User: Which surface of this Ruminococcus group 2 family glycosyltransferase does the nanobody cover?

Target, possibly one domain of the protein: MAHAAGIVLYNPDINRLEENISAISPQVGELILVDNGSKNIDEINELRAKYQNITYIRNDDNLGIAKALAQIIDKADELGAEWVLTLDQDTVCKADIIERYDSFASRAKDNVAIITSKYEDRSVKVDFGLTKPYEKVDFCITSGAFNNVRCIKAVGGFDEKLFIDMVDYDICYALVRGGYKIIRLNYTGFLHEVGRSVTKRFFGKDIIIFNHSPLRKYYWVRNSIYLKRKYRLGIKADVRVIKRMVQTVLYENDKFHKLKSMFKGVLDGYRL

Starting nanobody: EVQLVESGGGLVQAGGSLRLSCVASGITDGYNSLAWYRQPPGNERDWVATILGPHTSYADSVKGRFTVSRDNAKNTLYLQMNSLEPEDTATYYCWDDDNQIWGQGTLVTVSS

The two are predicted to dock like this:
């Protein structure tokens, strides 16, 4: 039972990070911290010194979340872990999350690549609508995901070109296309922060608006187009980008700079 | 709770320089995308600059004159404004893409 966990760090709030580590460290054989160039390294070092099972990897700059997740997978493989739980720095797991995930993993077929669960979000209400003991899903976030190391590596791992946004979509597309399954347990396993958003009504439906600045919209669009090419997603990917452009025009400030950045994202996404 | 407070605004002669600060509290996402916007008198807020990790981006109107940076240890976002022109007169706001929150604003007045 030498399972591992990994946390991606960039300028963490030390109190939140301590809550995270104290919840997960007792449940795993090794906790991998990938520090993506944090400035508060002295505080991180003081905290990690309290634990006997931490492996610390420091990048000098922020290399993006996909690179850091790939480093977690590679280190877990080097340590001989069959499964690794990936966590955002402010995620707090239930005390039995590894026990619950491992119980399913020990019975799972060879093609189960990710085991995940329901979660509570600090900012928004999340309803999974899950009434069965578990379900197969085509998507999950990277936090709170129990990754089969061999399966992740078999599909090429996390794509380091992405830097930010769409990283969870990329690995999930790769796994499902590769014939692997992602399973969500009917168990609330962790507390998470998705990020804040504004909900707007559109033709009787609630939609979520991320009023992101032009550079953040650039990455989302660029990566969406890149994934369209990588997985041959067809016009669905184009419709998703066009919808985001329409939402920007209808609901957001500074439409010109945002649309210019999104258009540049389209062009660069075809070149990436 | 995340709060953003800007400072460093004031009156400056054309050609001068100012450095704005935005102090953030309660930031929990280490991959924060932070931005500066400005609102000229009688106009809407316009984007000025964004910083996301090592990456920065600027509006064409300020490229070469303005530099965005941050000190993560102090949770502070900076905007260095050089070669100021009267059209740079505005209330400057910081914005957190992840937490979807504005600061209170700081007024910059550039006189000719």
């Amino acid at each position: 039972m030498a399972h591992a966990a990994g946390i991606v760090l960039y300028n963490p709030d030390i109190n939140r990070l301590e809550e995270n580590i104290s919840a997960i460290s007792p449940q795993v054989g090794e906790l991998i911290l990938v520090d993506n160039g944090s400035k508060n390294i002295d505080e991180i070092n003081e905290l990690r010194a309290k634990y006997q099972n931490i492996t610390y990897i420091r990048n000098d700059d922020n290399l993006g979340i996909a690179k850091a997740l790939a480093q977690i997978i590679d280190k877990a493989d080097e340590l001989g872990a069959e499964w690794v739980l990936t966590l955002d720095q402010d995620t707090v797991c239930k005390a039995d999350i590894i026990e619950r995930y491992d119980s399913f993993a020990s019975r799972a077929k060879d093609n189960v690549a990710i085991i995940t669960s329901k979660y509570e979000d600090r900012s928004v209400k999340v309803d999974f609508g899950l009434t069965k003991p578990y379900e197969k899903v085509d998507f999950c976030i990277t936090s709170g995901a129990f990754n089969n190391v061999r399966c992740i590596k078999a599909v090429g791992g996390f794509d380091e070109k992405l830097f930010i946004d769409m990283v969870d979509y990329d690995i999930c597309y790769a796994l499902v296309r590769g014939g692997y399954k992602i399973i969500r347990l009917n168990y609330t396993g962790f507390l998470h922060e998705v990020g804040r958003s504004v909900t707007k009504r559109f033709f009787g439906k609630d939609i979520i608006i991320f009023n992101h600045s032009p550079l953040r919209k650039y990455y989302w669009v660029r990566n969406s187009i890149y994934l369209k090419r990588k997985y041959r997603l067809g016009i669905k990917a184009d419709v998703r980008v066009i919808k985001r452009m329409v939402q920007t025009v209808l609901y957001e400030n500074d439409k010109f700079h945002k649309l210019k950045s999104m258009f540049k994202g389209v062009l660069d996404g075809y070149r990436l | 709770e995340v709060q953003l407070v800007e400072s460093g605004g004031g009156l400056v002669q054309a050609g001068g320089s100012l450095r704005l600060s935005c102090v953030a509290s309660g930031i929990t996402d280490g991959y924060n995308s932070l931005a500066w916007y400005r609102q000229p008198p009688g106009n809407e807020r316009d984007w000025v600059a964004t910083i996301l990790g090592p990456h920065t981006s600027y509006a064409d109107s300020v490229k070469g004159r303005f530099t965005v940076s941050r000190d993560n240890a102090k949770n502070t976002l900076y905007l260095q404004m050089n070669s100021l022109e009267p059209e740079d007169t505005a209330t400057y706001y910081c914005w957190d893409d992840d937490n979807q929150i504005w600061g209170q604003g700081t007024l910059v007045t550039v006189s000719s």

Model: It covers a patchwork of loops and helices. With both chains numbered sequentially, CDR1 lies against the target's Y10 and I65, CDR2 against its F163, I164, L215 and Y219, and CDR3 along its R196 and F210 to R216. The framework reaches the target's P214, D254, H257 and K260. All structures and binding effects here are computed, and only experiments could confirm them.

User: The first round pairs G53L in CDR2 with N99E in CDR3. What happens?

Model: The variant is a much poorer predicted binder. The binder's G53 grazes the target's Y10 and N62, and its N99 hydrogen-bonds to the target's R196. Glutamate might seem to suit arginine, but the variant has no reliable pose, and neither swap can be blamed alone.

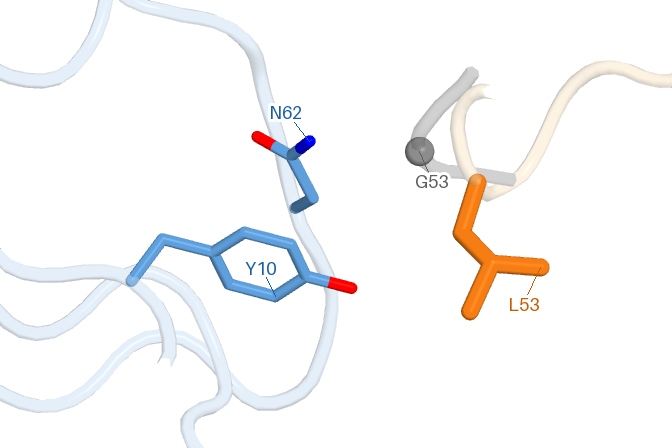
G53L near the target's Y10 and N62, with the old side chain gray, the new one orange and target residues blue. Only one of the repeated predictions is pictured each time, with dashes for its possible hydrogen bonds; only those that persist from model to model count as bonds in the text.

User: What about L52I in CDR2?

Model: It gives a far poorer predicted binder. The leucine rests on the target's I164 and Y219, while the isoleucine version finds no convincing placement. Isoleucine branches closer to the backbone, which may fit badly in this version of the loop.

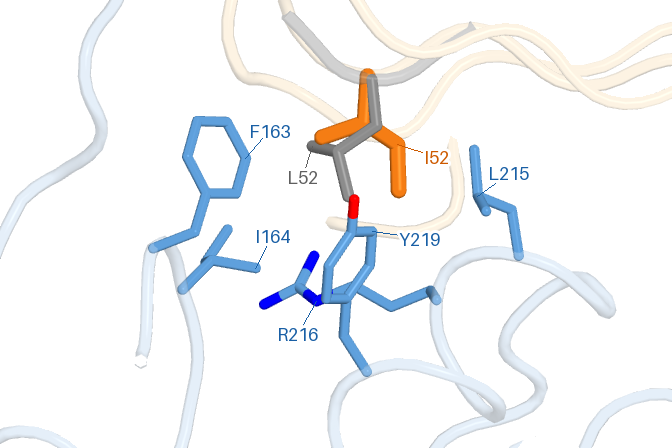
L52I laid onto the earlier pose, by the target's I164 and Y219.

User: And I27L in CDR1 with H55K in CDR2?

Model: This is a better predicted binder and becomes the incumbent. The binder's L27 packs against the target's D13, which isoleucine only brushed. K55 loses histidine's hydrogen bond to the target's Y219 but still lies against that ring and F163, as lysine's long carbon chain allows. Either swap could account for the gain.

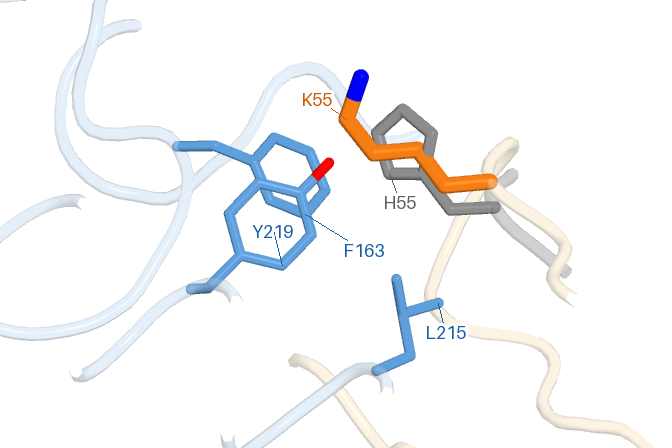
H55K beside the target's F163 and Y219.

User: How does L52I fare on this new incumbent?

Model: Again the result is a much poorer predicted binder. Leucine here touches the target's F163, I164 and Y219, and isoleucine leaves the pose uncertain, so the carried swaps do not make it acceptable.

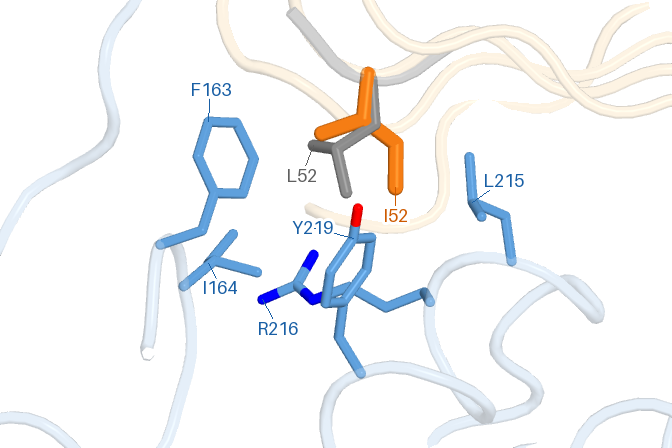
L52I laid onto the earlier pose, near the target's F163, I164 and Y219.

User: What do A59I in CDR2 and Q100E in CDR3 do?

Model: Together they make a far poorer predicted binder. The binder's A59 sits against the target's H257, and its Q100 against the target's R196. No dependable pose emerges, so extra bulk and extra charge both remain suspects.

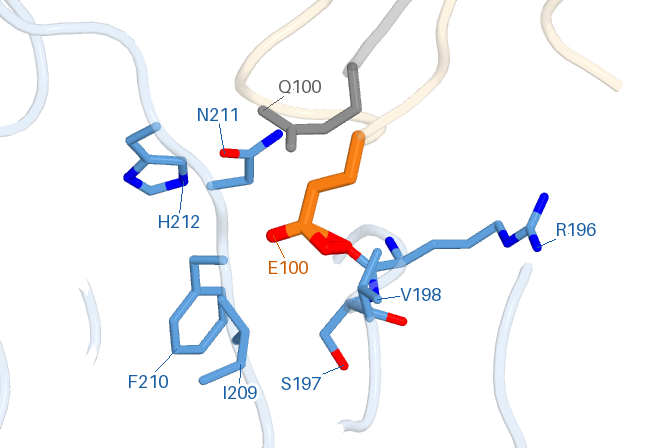
Q100E near the target's R196, F210 and N211.

User: What follows from S57G in CDR2?

Model: A better predicted binder, which takes over as incumbent. Serine packs against the target's L215, whereas glycine hardly reaches it. Removing a polar hydroxyl beside a hydrophobic side chain may help, as may the added room or backbone freedom.

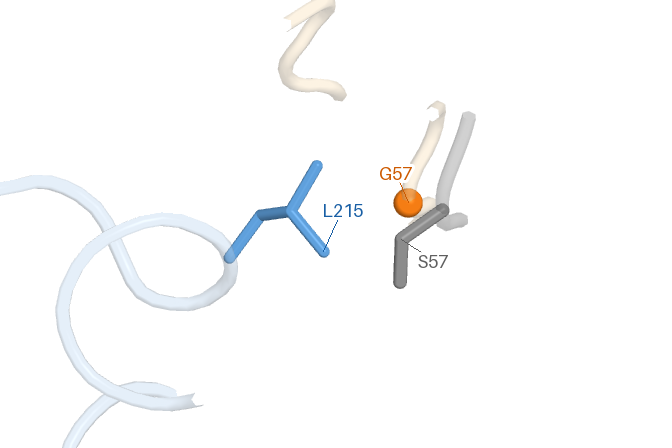
S57G next to the target's L215.

User: The next round combines L52N with D98Y in CDR3.

Model: That pair yields a much poorer predicted binder, with no trustworthy pose. A polar amide replaces the leucine resting on the target's I164 and Y219, and tyrosine cannot keep the binder's salt bridge from D98 to the target's R216. Either change could be costly.

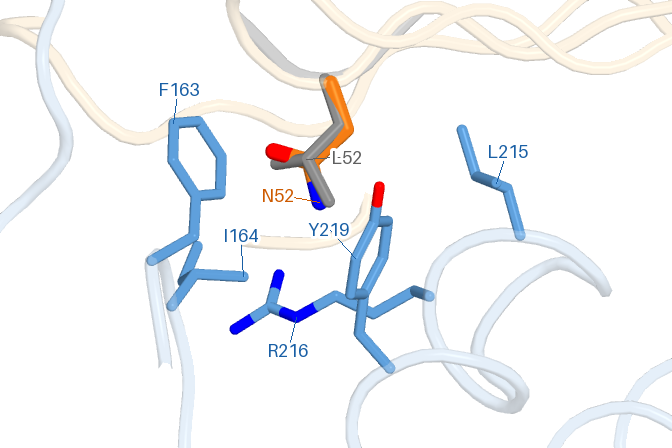
L52N laid onto the earlier pose, by the target's I164 and Y219.

User: How about G57L?

Model: Leucine makes this a far poorer predicted binder. Glycine just skims the target's L215, and the leucine variant cannot be placed reliably. Since glycine also beats serine, space or flexibility seems to matter more here than hydrophobic contact.

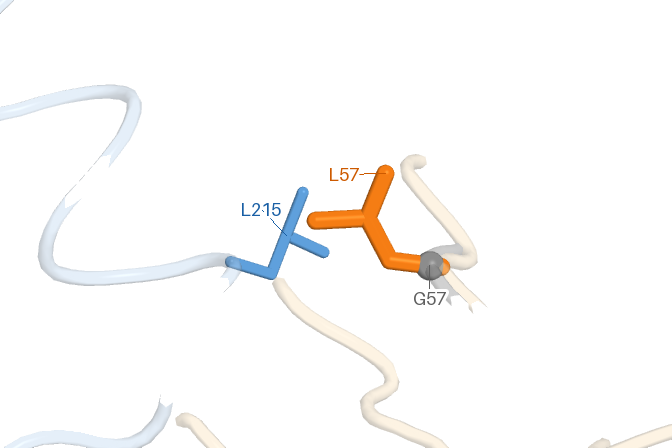
G57L laid onto the earlier pose, beside the target's L215.

User: And T28L in CDR1?

Model: As a predicted binder it is about level with the incumbent, which stays. Threonine only brushes the target's D13 and Q89, and leucine makes no lasting contact, so little seems to be at stake.

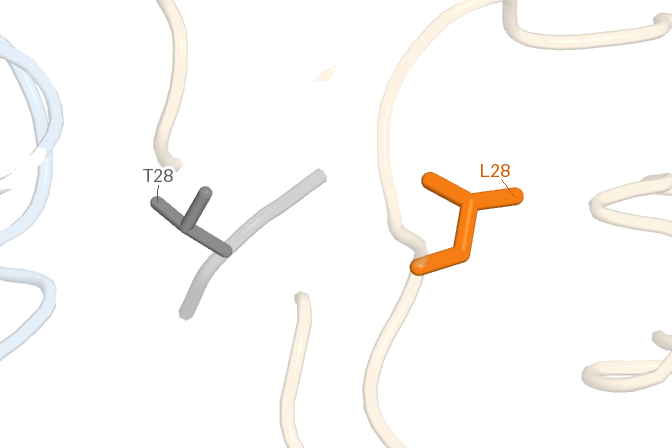
T28L, with the old binder laid onto the new pose and no target residue close enough to draw.

User: What about G30S in CDR1 together with L52I?

Model: The combination is a better predicted binder, and both swaps carry forward. The binder's G30 grazes the target's Y10, N62 and Q89, and S30 grazes only Q89. Position 52 shifts from the target's I164 and Y219 to its F163, L215 and R216. Isoleucine's earlier failures suggest it depends on context, perhaps S30 or the G57 now present, but no variant separates these possibilities.

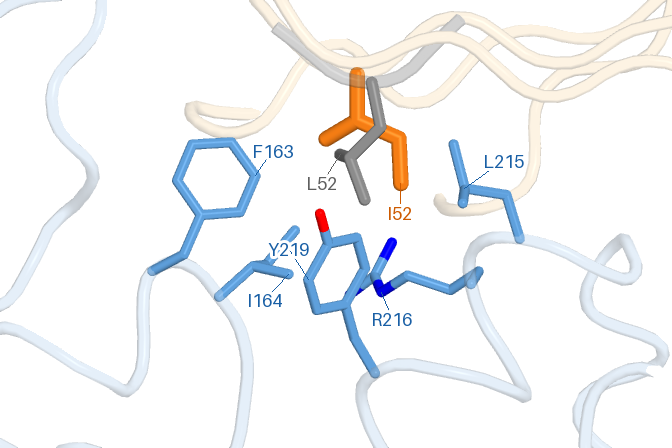
L52I among the target's F163, I164, L215, R216 and Y219.

User: Where does K55I lead?

Model: To a much poorer predicted binder. Isoleucine touches the target's F163 and Y219 just as lysine does, so the local contacts don't explain it. Elsewhere, the binder's I52, N72 and D97 lose contacts with the target's F163, N11 and R216 respectively, suggesting a wider shift.

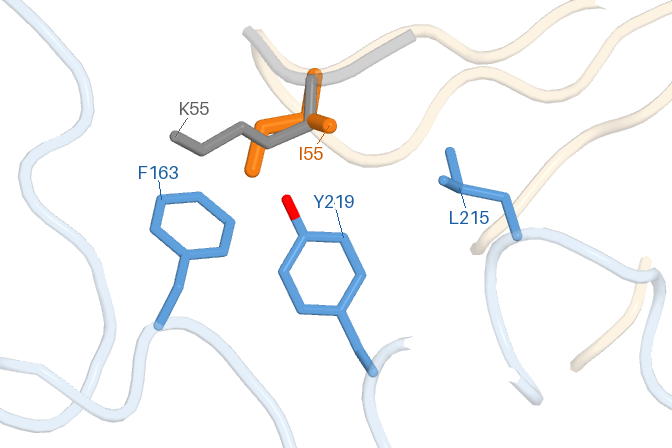
K55I against the target's F163 and Y219.

User: And I52R?

Model: Arginine produces a far poorer predicted binder, without a credible pose. Isoleucine nestles against the target's F163, L215 and R216. A long, positive side chain probably suits neither the hydrophobic residues nor the neighboring arginine.

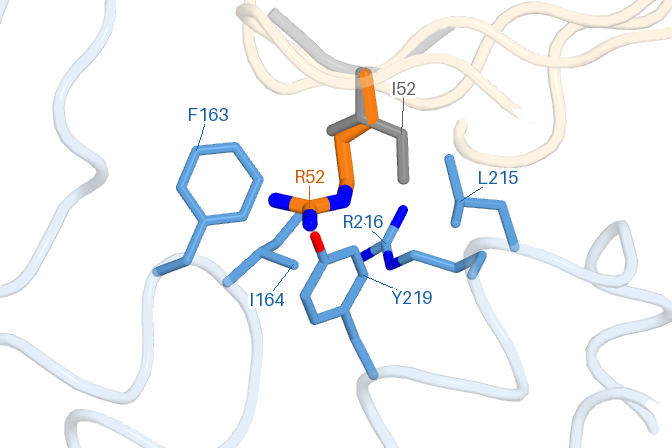
I52R laid onto the earlier pose, near the target's F163, L215 and R216.

User: What comes of G53Y with W95S in CDR3?

Model: This variant is a much poorer predicted binder. The binder's Y53 goes beyond glycine's light touch, hydrogen-bonding to the target's D61 and, through its backbone, N62. Its D97 also gains a salt bridge to the target's R216. But S95 loses tryptophan's packing and hydrogen bond at the target's N211, and contacts with the target's R16, S213 and H257 disappear. Losing tryptophan is a plausible cause, though it is not tested alone.

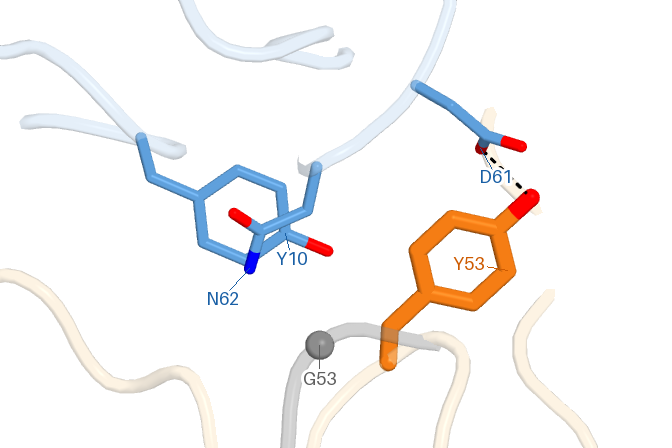
G53Y beside the target's Y10, D61 and N62.

User: What about G53D by itself?

Model: It is neither a better nor a poorer predicted binder to any clear degree, so glycine stays. Aspartate hydrogen-bonds to the target's Y10, and its backbone to N62, while the binder's D97 loses its packing on the target's R216. These changes may cancel out.

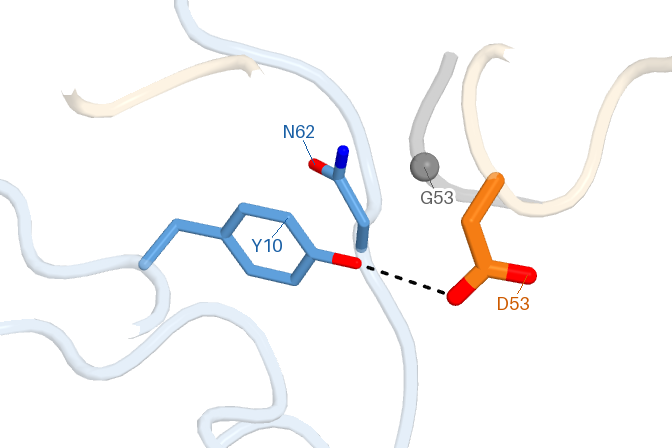
G53D next to the target's Y10 and N62.

User: How does I52M do?

Model: Methionine gives a poorer predicted binder, though the drop is smaller than with arginine. It keeps the target's L215 but trades F163 and R216 for I164 and Y219. The binder's D46 and D97 also lose contacts with the target's H257 and R216 respectively. Hydrophobicity alone seems insufficient, so shape probably counts too.

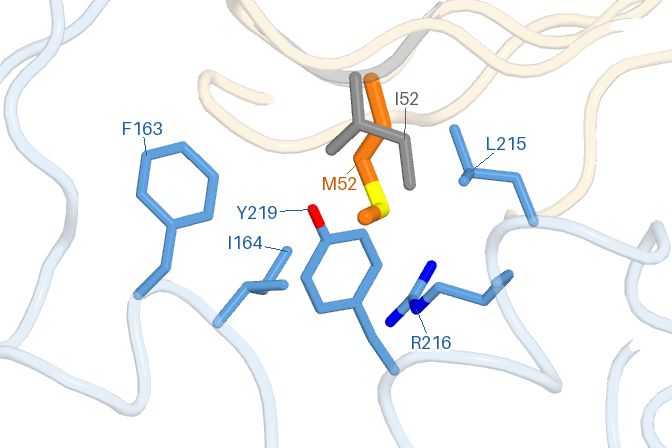
I52M among the target's I164, L215 and Y219.

User: And T50H in CDR2 with D97Q in CDR3?

Model: They leave a far poorer predicted binder whose placement is unresolved. The binder's T50 and D97 both hydrogen-bond to the target's S213, with T50 also touching L215, and D97 touching H212 and R216. Larger side chains could disrupt this network from either side.

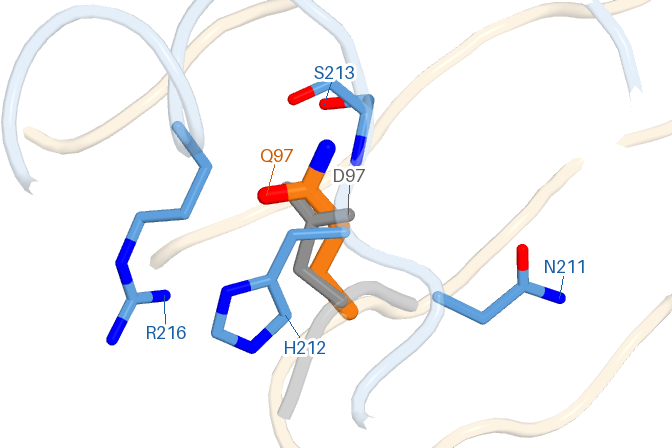
D97Q laid onto the earlier pose, by the target's H212, S213 and R216.

User: What does N32R in CDR1 do?

Model: It makes a better predicted binder and is kept. Asparagine leans on the target's Y10, whereas arginine reaches the target's E193 and forms a salt bridge, a likely source of the gain. The binder's T28 picks up the target's D13, R16 and Q89, although L27, I52 and N72 give up some contacts.

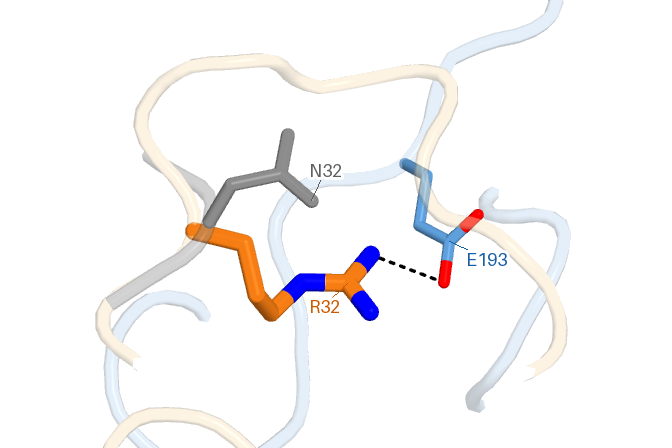
N32R with the target's E193.

User: Which design is best overall?

Model: The one carrying I27L, G30S, N32R, L52I, H55K and S57G. It is a far better predicted binder than the start, with a confidently modelled interface.

Its sequence: EVQLVESGGGLVQAGGSLRLSCVASGLTDSYRSLAWYRQPPGNERDWVATIIGPKTGYADSVKGRFTVSRDNAKNTLYLQMNSLEPEDTATYYCWDDDNQIWGQGTLVTVSS

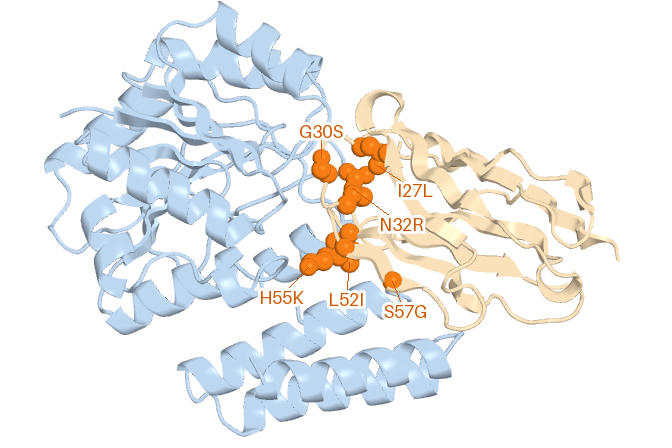
The final complex, with the target pale blue, the binder pale orange and the side chains that differ from the start as orange spheres.

User: So what does this target want from a binder?

Model: The predictions favor a closely fitted CDR2 against the target's F163, I164, L215 and Y219. Binder position 52 needs a branched hydrophobic side chain, with isoleucine succeeding only alongside S30 and G57. Position 55 does well with lysine, and position 57 with glycine. In CDR1, they favor arginine at 32, facing the target's E193, while position 28 looks tolerant.

The modelled interface also rests on the binder's short polar T50 and D97 at the target's S213, aromatic W95 at its N211, and acidic D98 at its R216, though these are only ever changed in pairs of swaps. The binder's Y31 on the target's Y10, and W47 on its P214 and H257, add aromatic packing that no round tests.

The predictions argue against arginine or methionine at binder position 52, isoleucine at 55 and bulk at 57. Large side chains at 53 are doubtful, as they appear only in poorly faring pairs, and extra hydrogen bonds there bring no predicted advantage.